# Fitting a minibinder to an HTH HARE-type domain

The site on this target, an HTH HARE-type domain-containing protein from the DPANN group, mixes exposed hydrophobic side chains with lysines and arginines. A binder has to cover the greasy surface while leaving nearby charges paired or in water. All structures and outcomes here were computed, and none was confirmed by experiment.

Target sequence: MAKKSSKSFYSLAQKVLQESKKPMHYAEITKEILKVKESKGKTPERTVIAVIMRDTHNVFTRQGEGIFGLTSFKESGKPSSI

Starting minibinder, 88 residues: SEEEEEGLEYEEDDMDAGTVLAIAARRLRRRLRRLGLERRSARLYRRLMNSVRMVAIWERRDPRKFLKYANRFWDISKRMQAMIKAAQ

Modelled complex:
């Protein structure tokens, strides 16, 4: 029996980006999601981008055409001048 | 083990993108209405719903037009969410 996650596309997209620690194209995000979650929708990539774009909790950033990251990525360490 | 796919699906995860965004747009309007901002956001909401309609039309027909109108949804919805944040 294949592994099956009960988490939503929204939650899994957030987890995929947290683990990658860098922005990703939504097609790549969807590829990672479908490794652990079965989809019965006709167009899972488009559903994934839609849930990212509605962004209920304001955790995503759009970095380019179809490329998304997390708001937390902006907090990576900065060089200290001191 | 048993295959248990029926009745346990997240409704959103199996929806078309246009349906996901339509539900989200109605939620944004309700939040703005609760804050007394429905009239001040009415033009944005009309444009948001136009982008949702275009997503629904193009999502299986033209990937470029689908993405164009999905990006328009993002831009407008973020402006509406900023109005909500400023009012809270």
């Amino acid at each position: 029996m294949a592994k099956k996650s009960s988490k939503s596309f929204y939650s899994l997209a957030q987890k995929v980006l947290q683990e990658s620690k860098k922005p990703m194209h939504y097609a790549e995000i969807t590829k990672e999601i479908l490794k652990v979650k079965e989809s019965k929708g006709k167009t899972p990539e488009r559903t994934v981008i839609a849930v990212i774009m509605r962004d209920t909790h304001n955790v995503f950033t759009r970095q380019g055409e179809g490329i998304f990251g997390l708001t937390s990525f902006k907090e990576s360490g900065k060089p200290s001048s001191i | 083990s048993e295959e248990e796919e029926e009745g346990l699906e997240y409704e959103e995860d199996d929806m078309d993108a246009g349906t996901v965004l339509a539900i989200a747009a109605r939620r944004l309007r309700r939040r703005l209405r609760r804050l007394g901002l429905e009239r001040r956001s009415a033009r944005l909401y009309r444009r948001l719903m136009n982008s949702v309609r275009m997503v629904a039309i193009w999502e299986r027909r033209d990937p470029r037009k689908f993405l164009k109108y999905a990006n328009r949804f993002w831009d407008i919805s973020k402006r509406m969410q900023a109005m909500i944040k400023a009012a809270q």

Each design added substitutions to the running best binder and was compared with it.

## 1. K78M+K85R

In silico, K78M+K85R raised predicted affinity, and this design became the running best. In binder helix 4, K78 had formed a salt bridge with target D55 and a hydrogen bond with target N58, whereas methionine only grazed D55. Binder position 85 had no stable contact before or after. Binder Q81 gained packing against target T56, but the contacts did not clearly explain the improvement.

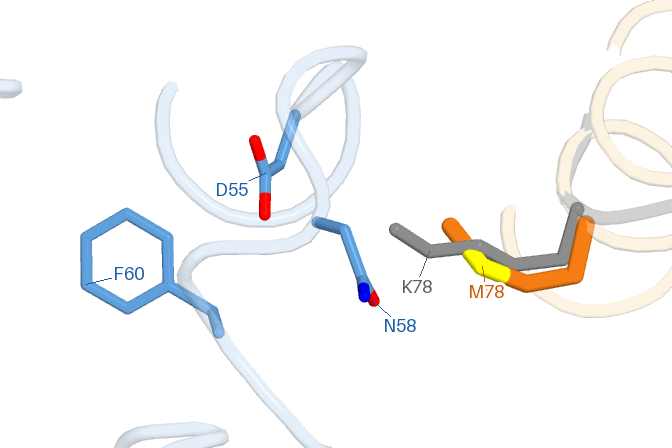
K78M beside target D55, N58 and F60, with the old side chain gray, the new one orange and target residues blue. In every panel, a dashed line is a polar contact in that particular model; the discussion ignores those that don't recur across predictions.

## 2. Y10Q+S77F

Y10Q+S77F appeared to have no effect on modelled binding and was not kept. In binder helix 1, Q10 replaced a glancing tyrosine contact with a hydrogen bond to the backbone of target S6 and packing against target S8. In helix 4, the larger F77 reached target R54 and T56. Packing lost at binder E12, N71 and Q81 may have offset these gains.

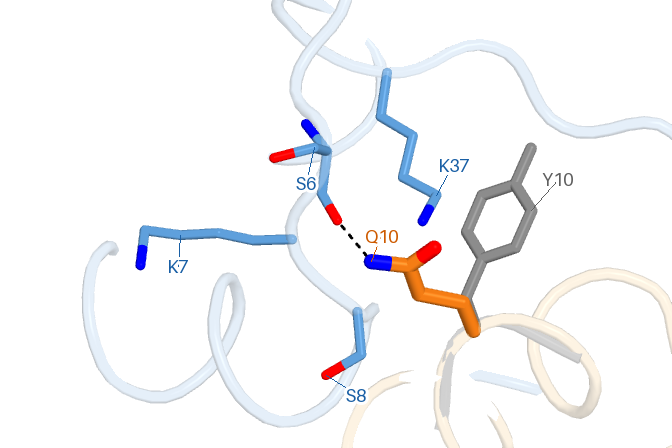
Y10Q near target S6, K7, S8 and K37.

## 3. A17V+Q81E

Under A17V+Q81E, the predicted interface became weaker, so the running best stood. V17 in binder helix 2 touched target A50 as well as R46. Binder E81 exchanged glutamine's hydrogen bond to the target D55 backbone for one to target T56. The pose shifted, and binder D13 lost contacts with target S8, F9 and K37, a possible source of the decline.

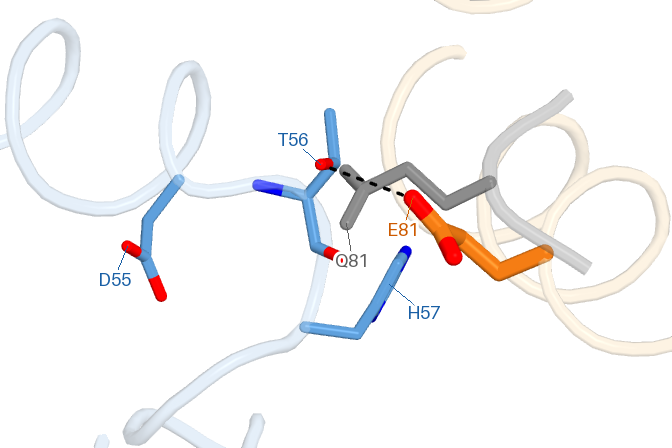
Q81E near target D55, T56 and H57.

## 4. A70E+F73M

Basically, A70E+F73M pushed computed binding sharply downward and was discarded. In binder helix 4, A70 had rested against target M53. Glutamate instead hydrogen-bonded to target Y26, while binder M73 took up contact with M53. The pose moved, breaking the salt bridge from binder E12 to target R54. A larger, charged residue probably fitted poorly in alanine's hydrophobic spot.

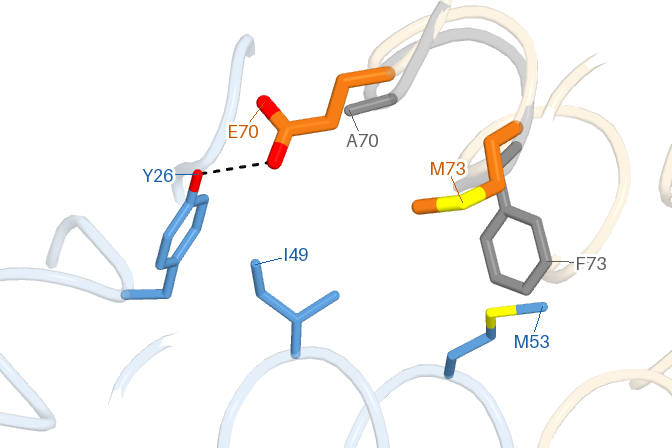
A70E+F73M near target Y26, I49 and M53, with the old binder overlaid on the new pose.

## 5. R60K+F73L

It would seem that R60K+F73L left predicted affinity lower, and neither substitution was retained. Binder loop residue R60 had sat near the like charge of target K42, and binder F73 had brushed target M53 and R54. Neither replacement held a contact. Relieving repulsion would ordinarily help, so the contacts left this loss unexplained.

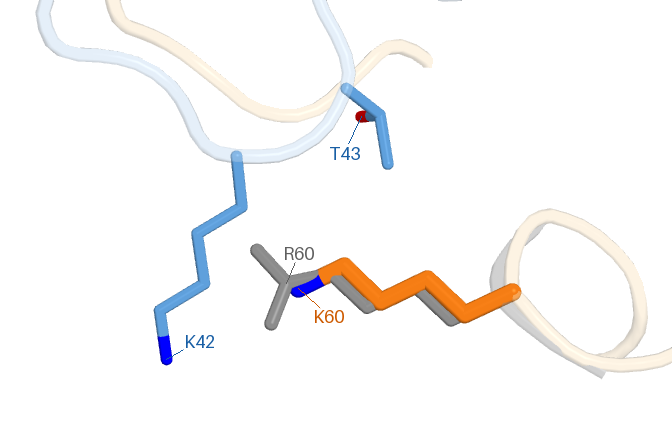
R60K near target K42 and T43.

## 6. D13I+W74L

In silico, D13I+W74L greatly lowered expected affinity and was rejected. D13 in binder helix 1 had formed a salt bridge with target K37 and a hydrogen bond to the target F9 backbone. W74 in helix 4 had spread its ring across target M53, F60, T61, R62 and F68. Isoleucine lacks the charge and leucine the breadth, but the new binder could not be placed reliably, so either loss might have been responsible.

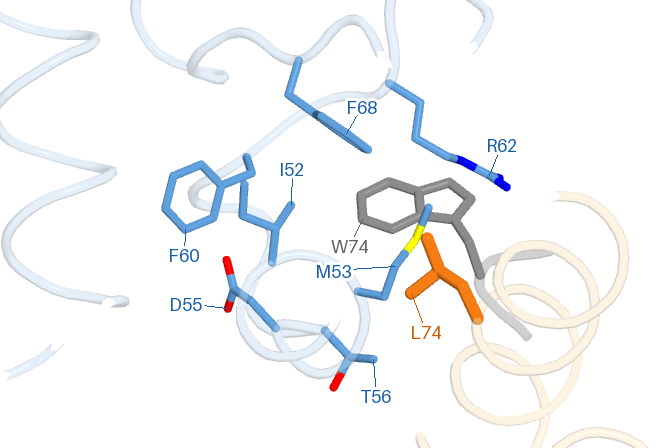
W74L among target residues including M53, F60, R62 and F68.

## 7. Y10Q+D13L

Y10Q+D13L appeared to impair modelled binding severely and was dropped. Binder Q10 made no lasting contact. Binder L13 still lay against target F9 and K37, and its backbone bonded to that of target K40, but aspartate's salt bridge and hydrogen bond were gone. Since Y10Q had been tolerated in design 2, the missing carboxylate was the likelier cause.

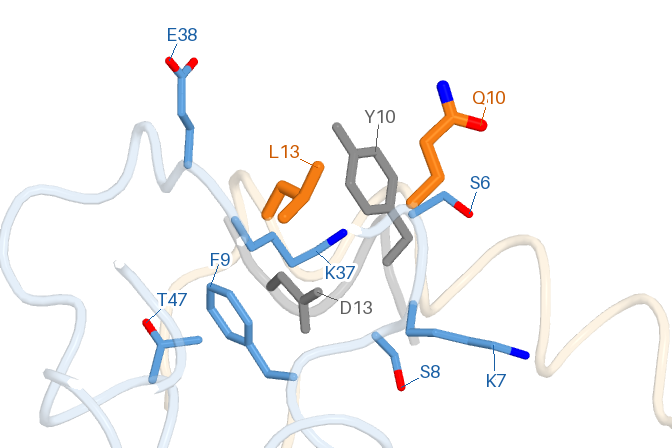
Y10Q+D13L near target residues including S8, F9 and K37.

## 8. Y10K+D13Y

Under Y10K+D13Y, the computed interface became much weaker, leaving the running best in place. Binder K10 found no steady partner, and binder Y13 leaned on target K40 instead of S8, F9 and K37. This again suggested that bulk could not replace a short acid able to engage both a lysine and a backbone amide.

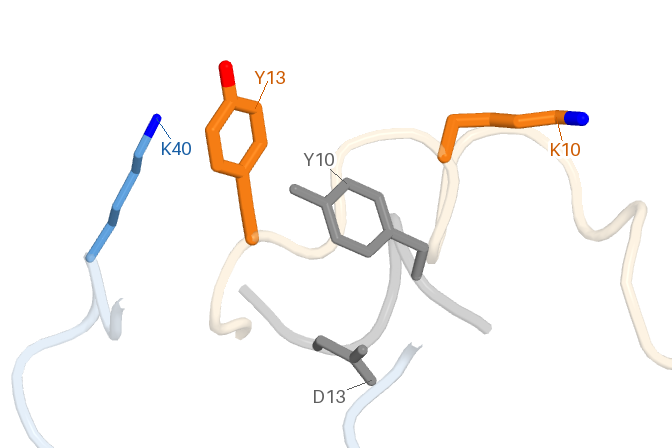
Y10K+D13Y near target K40, with the old binder overlaid on the new pose.

## 9. P63E+M78K

P63E+M78K pushed predicted binding upward, giving a new running best. In binder helix 4, P63 had only skimmed target R46. Glutamate packed against that arginine and hydrogen-bonded to target Y26, despite the nearby negative charge of target E45. Binder L67 also gained contact with Y26, and the restored K78 bonded to the target D55 backbone. Either substitution, or both, could have supplied the gain.

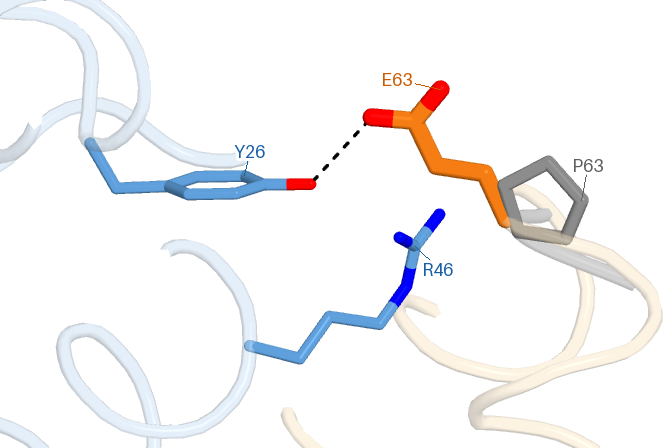
P63E near target Y26 and R46.

## 10. E9A+M15L

It would seem that E9A+M15L left computed affinity where it was, so the pair was set aside. Alanine in binder helix 1 gave up a hydrogen bond to target S8 and a salt bridge with target R54, suggesting that these were dispensable. Binder loop position 15 bonded to target T47 through its backbone, which leucine also did.

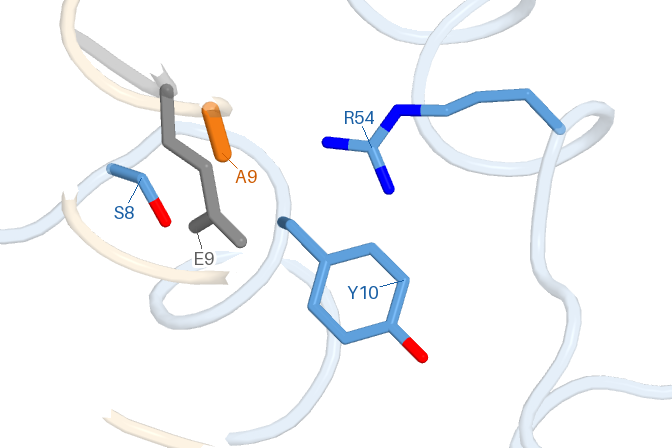
E9A near the target's S8, Y10 and R54.

## 11. E2L+A70E

In silico, E2L+A70E lowered predicted affinity and was not carried forward. Position 2, in the binder's opening loop, had no stable target contact in either form. Binder E70 lay against target A50 and M53. Stripping water from a carboxylate beside nonpolar side chains is costly, which plausibly accounted for the loss.

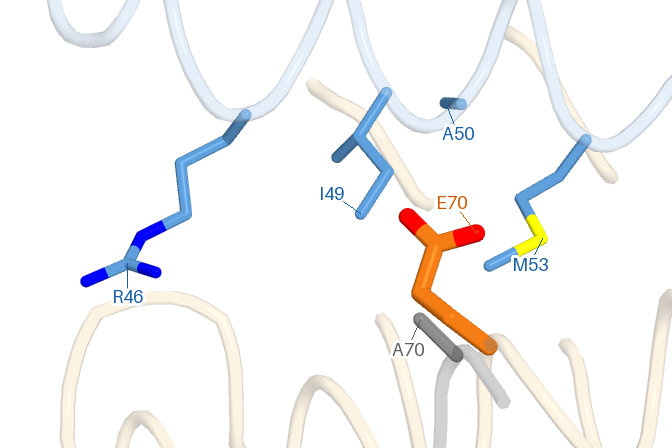
A70E near target R46, I49, A50 and M53.

## 12. E2L+R31D

E2L+R31D appeared not to affect modelled binding, and the running best stood. Binder L2 again had no partner, while D31 in helix 2 lost arginine's faint contact with target T56. Tolerance of E2L here strengthened the case against A70E in design 11.

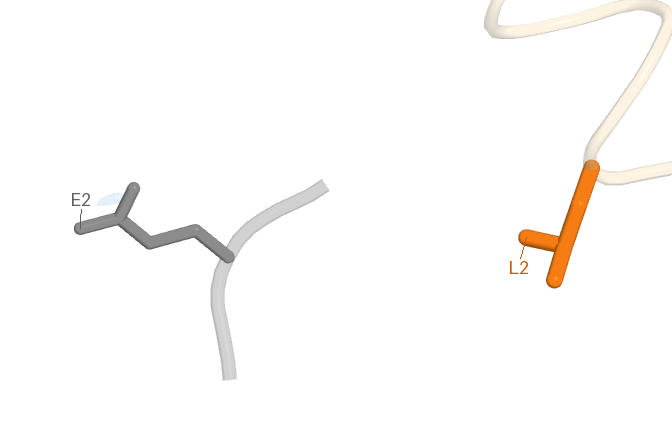
E2L, with the old binder overlaid on the new pose and no target residue close enough to draw.

## 13. E2N+Q81T

Under E2N+Q81T, the predicted interface became neither stronger nor weaker, and the pair was not adopted. Binder N2 did not engage the target. Binder T81 lost the hydrogen bond to the target D55 backbone but stayed against target T56, so that bond seemed optional.

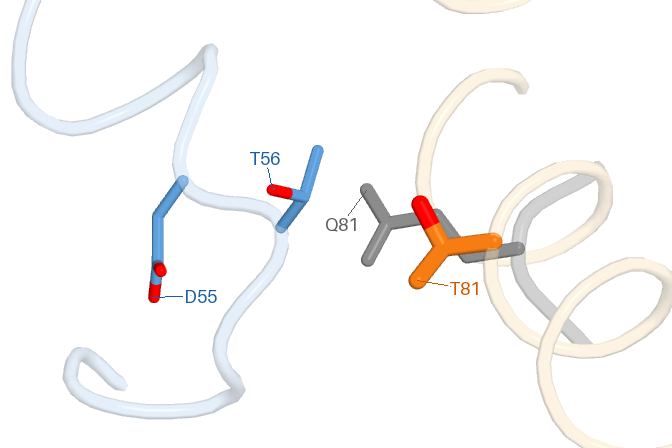
Q81T near target D55 and T56.

## 14. E63D+S77H

Basically, E63D+S77H moved computed binding in neither direction and was passed over. The shorter binder D63 traded the hydrogen bond with target Y26 for a salt bridge with target R46. Binder H77 reached target R54, while binder L67 and K78 lost contacts. Either acid seemed able to find a partner from position 63.

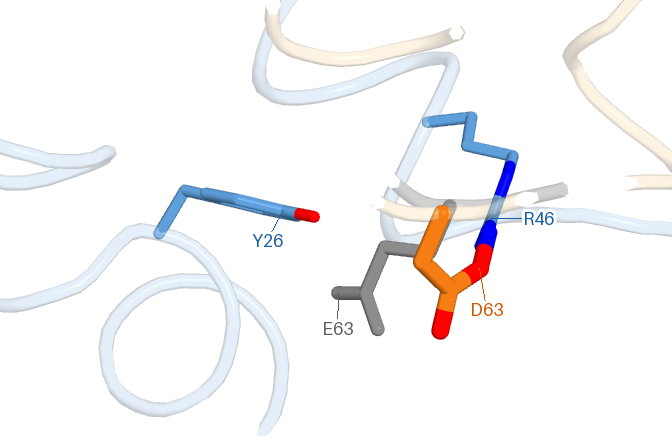
E63D near target Y26 and R46.

## 15. M15Y+Q81N

It would seem that M15Y+Q81N left expected affinity lower, and it was discarded. Binder Y15 preserved the backbone bond to target T47, but binder N81 lost hold of both target D55 and T56. Threonine had kept the T56 contact, so that packing may have mattered, although a cost from the bulky tyrosine could not be excluded.

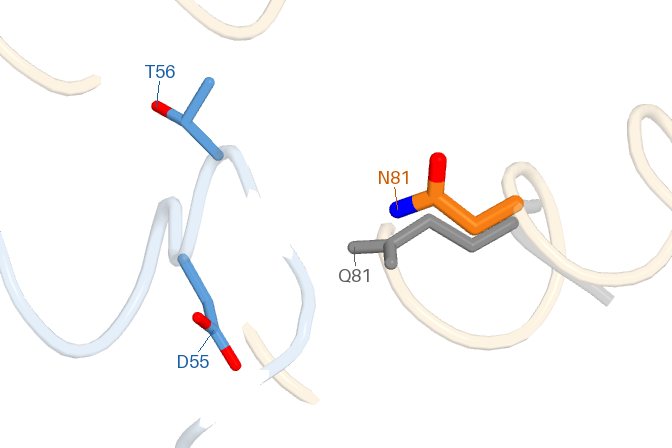
Q81N near target D55 and T56.

## 16. Y10F+R60L

In silico, Y10F+R60L did not alter predicted affinity and was not kept. Binder Y10 had rested against target K7 and S8, whereas phenylalanine only grazed S6 and S8. Binder L60 kept contact with target T43 and removed the like charge near target K42. A small loss and a small gain may have cancelled.

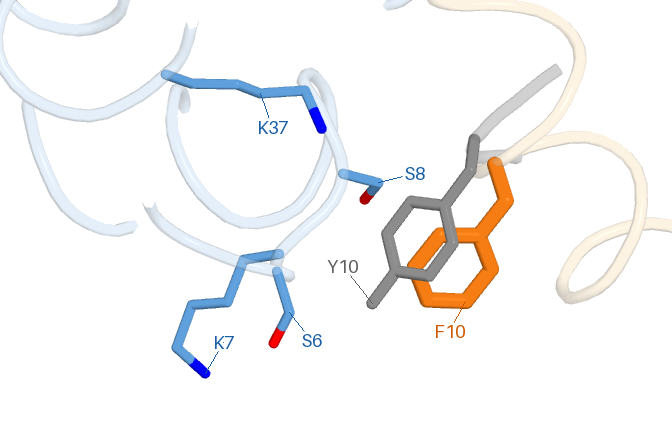
Y10F near target S6, K7, S8 and K37.

## 17. R31K+F73Y

R31K+F73Y appeared to impair modelled binding and was rejected. Binder K31 lost a marginal contact with target T56, and binder Y73 brushed target M53 and R54 as phenylalanine had. Binder K78 and Q81 both lost their bonds to the target D55 backbone, so the harm may have been indirect.

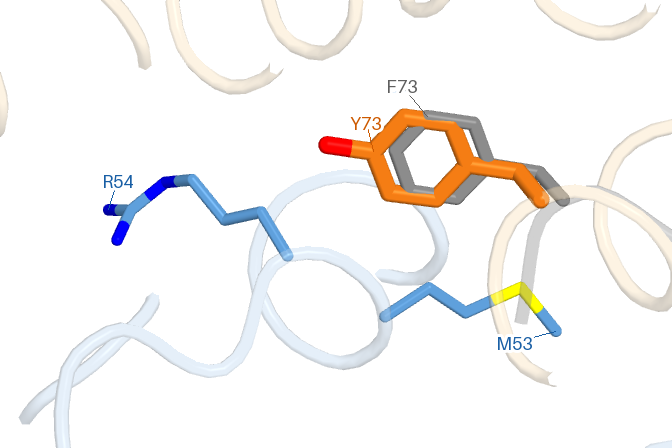
F73Y near target M53 and R54.

## What the predictions favored

Design 9 was the best overall, with predicted binding far better than that of the starting minibinder. Because position 78 returned to lysine, its net substitutions were P63E+K85R.

Final sequence: SEEEEEGLEYEEDDMDAGTVLAIAARRLRRRLRRLGLERRSARLYRRLMNSVRMVAIWERRDERKFLKYANRFWDISKRMQAMIRAAQ

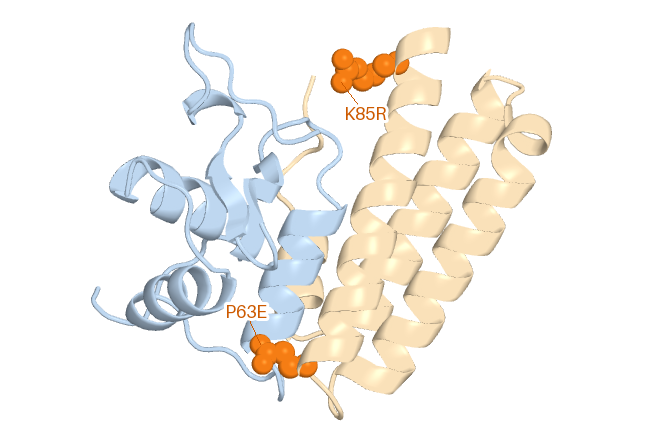
The final complex, with the target pale blue, the binder pale orange and side chains that differ from the start as orange spheres.

The predictions favored a nonpolar center, with binder V20, L21, F66 and a small A70 covering target I49, A50, V51 and M53, and the broad ring of binder W74 spanning target M53 to R62. Around it they favored acids facing basic or hydrogen-bonding groups, especially binder D13 at target F9 and K37, and probably an acid at binder position 63 near target Y26 and R46. Binder E12 and D75 paired with target R54 and R62, though neither was varied.

Substitutions always came in pairs, so individual roles remained inferences. On the binder, the predictions argued against hydrophobic or aromatic replacements for D13, glutamate at position 70 and, less certainly, a smaller side chain at 74. They also favored keeping F73, since every design that replaced it fared worse, and glutamine or threonine at position 81 against target T56.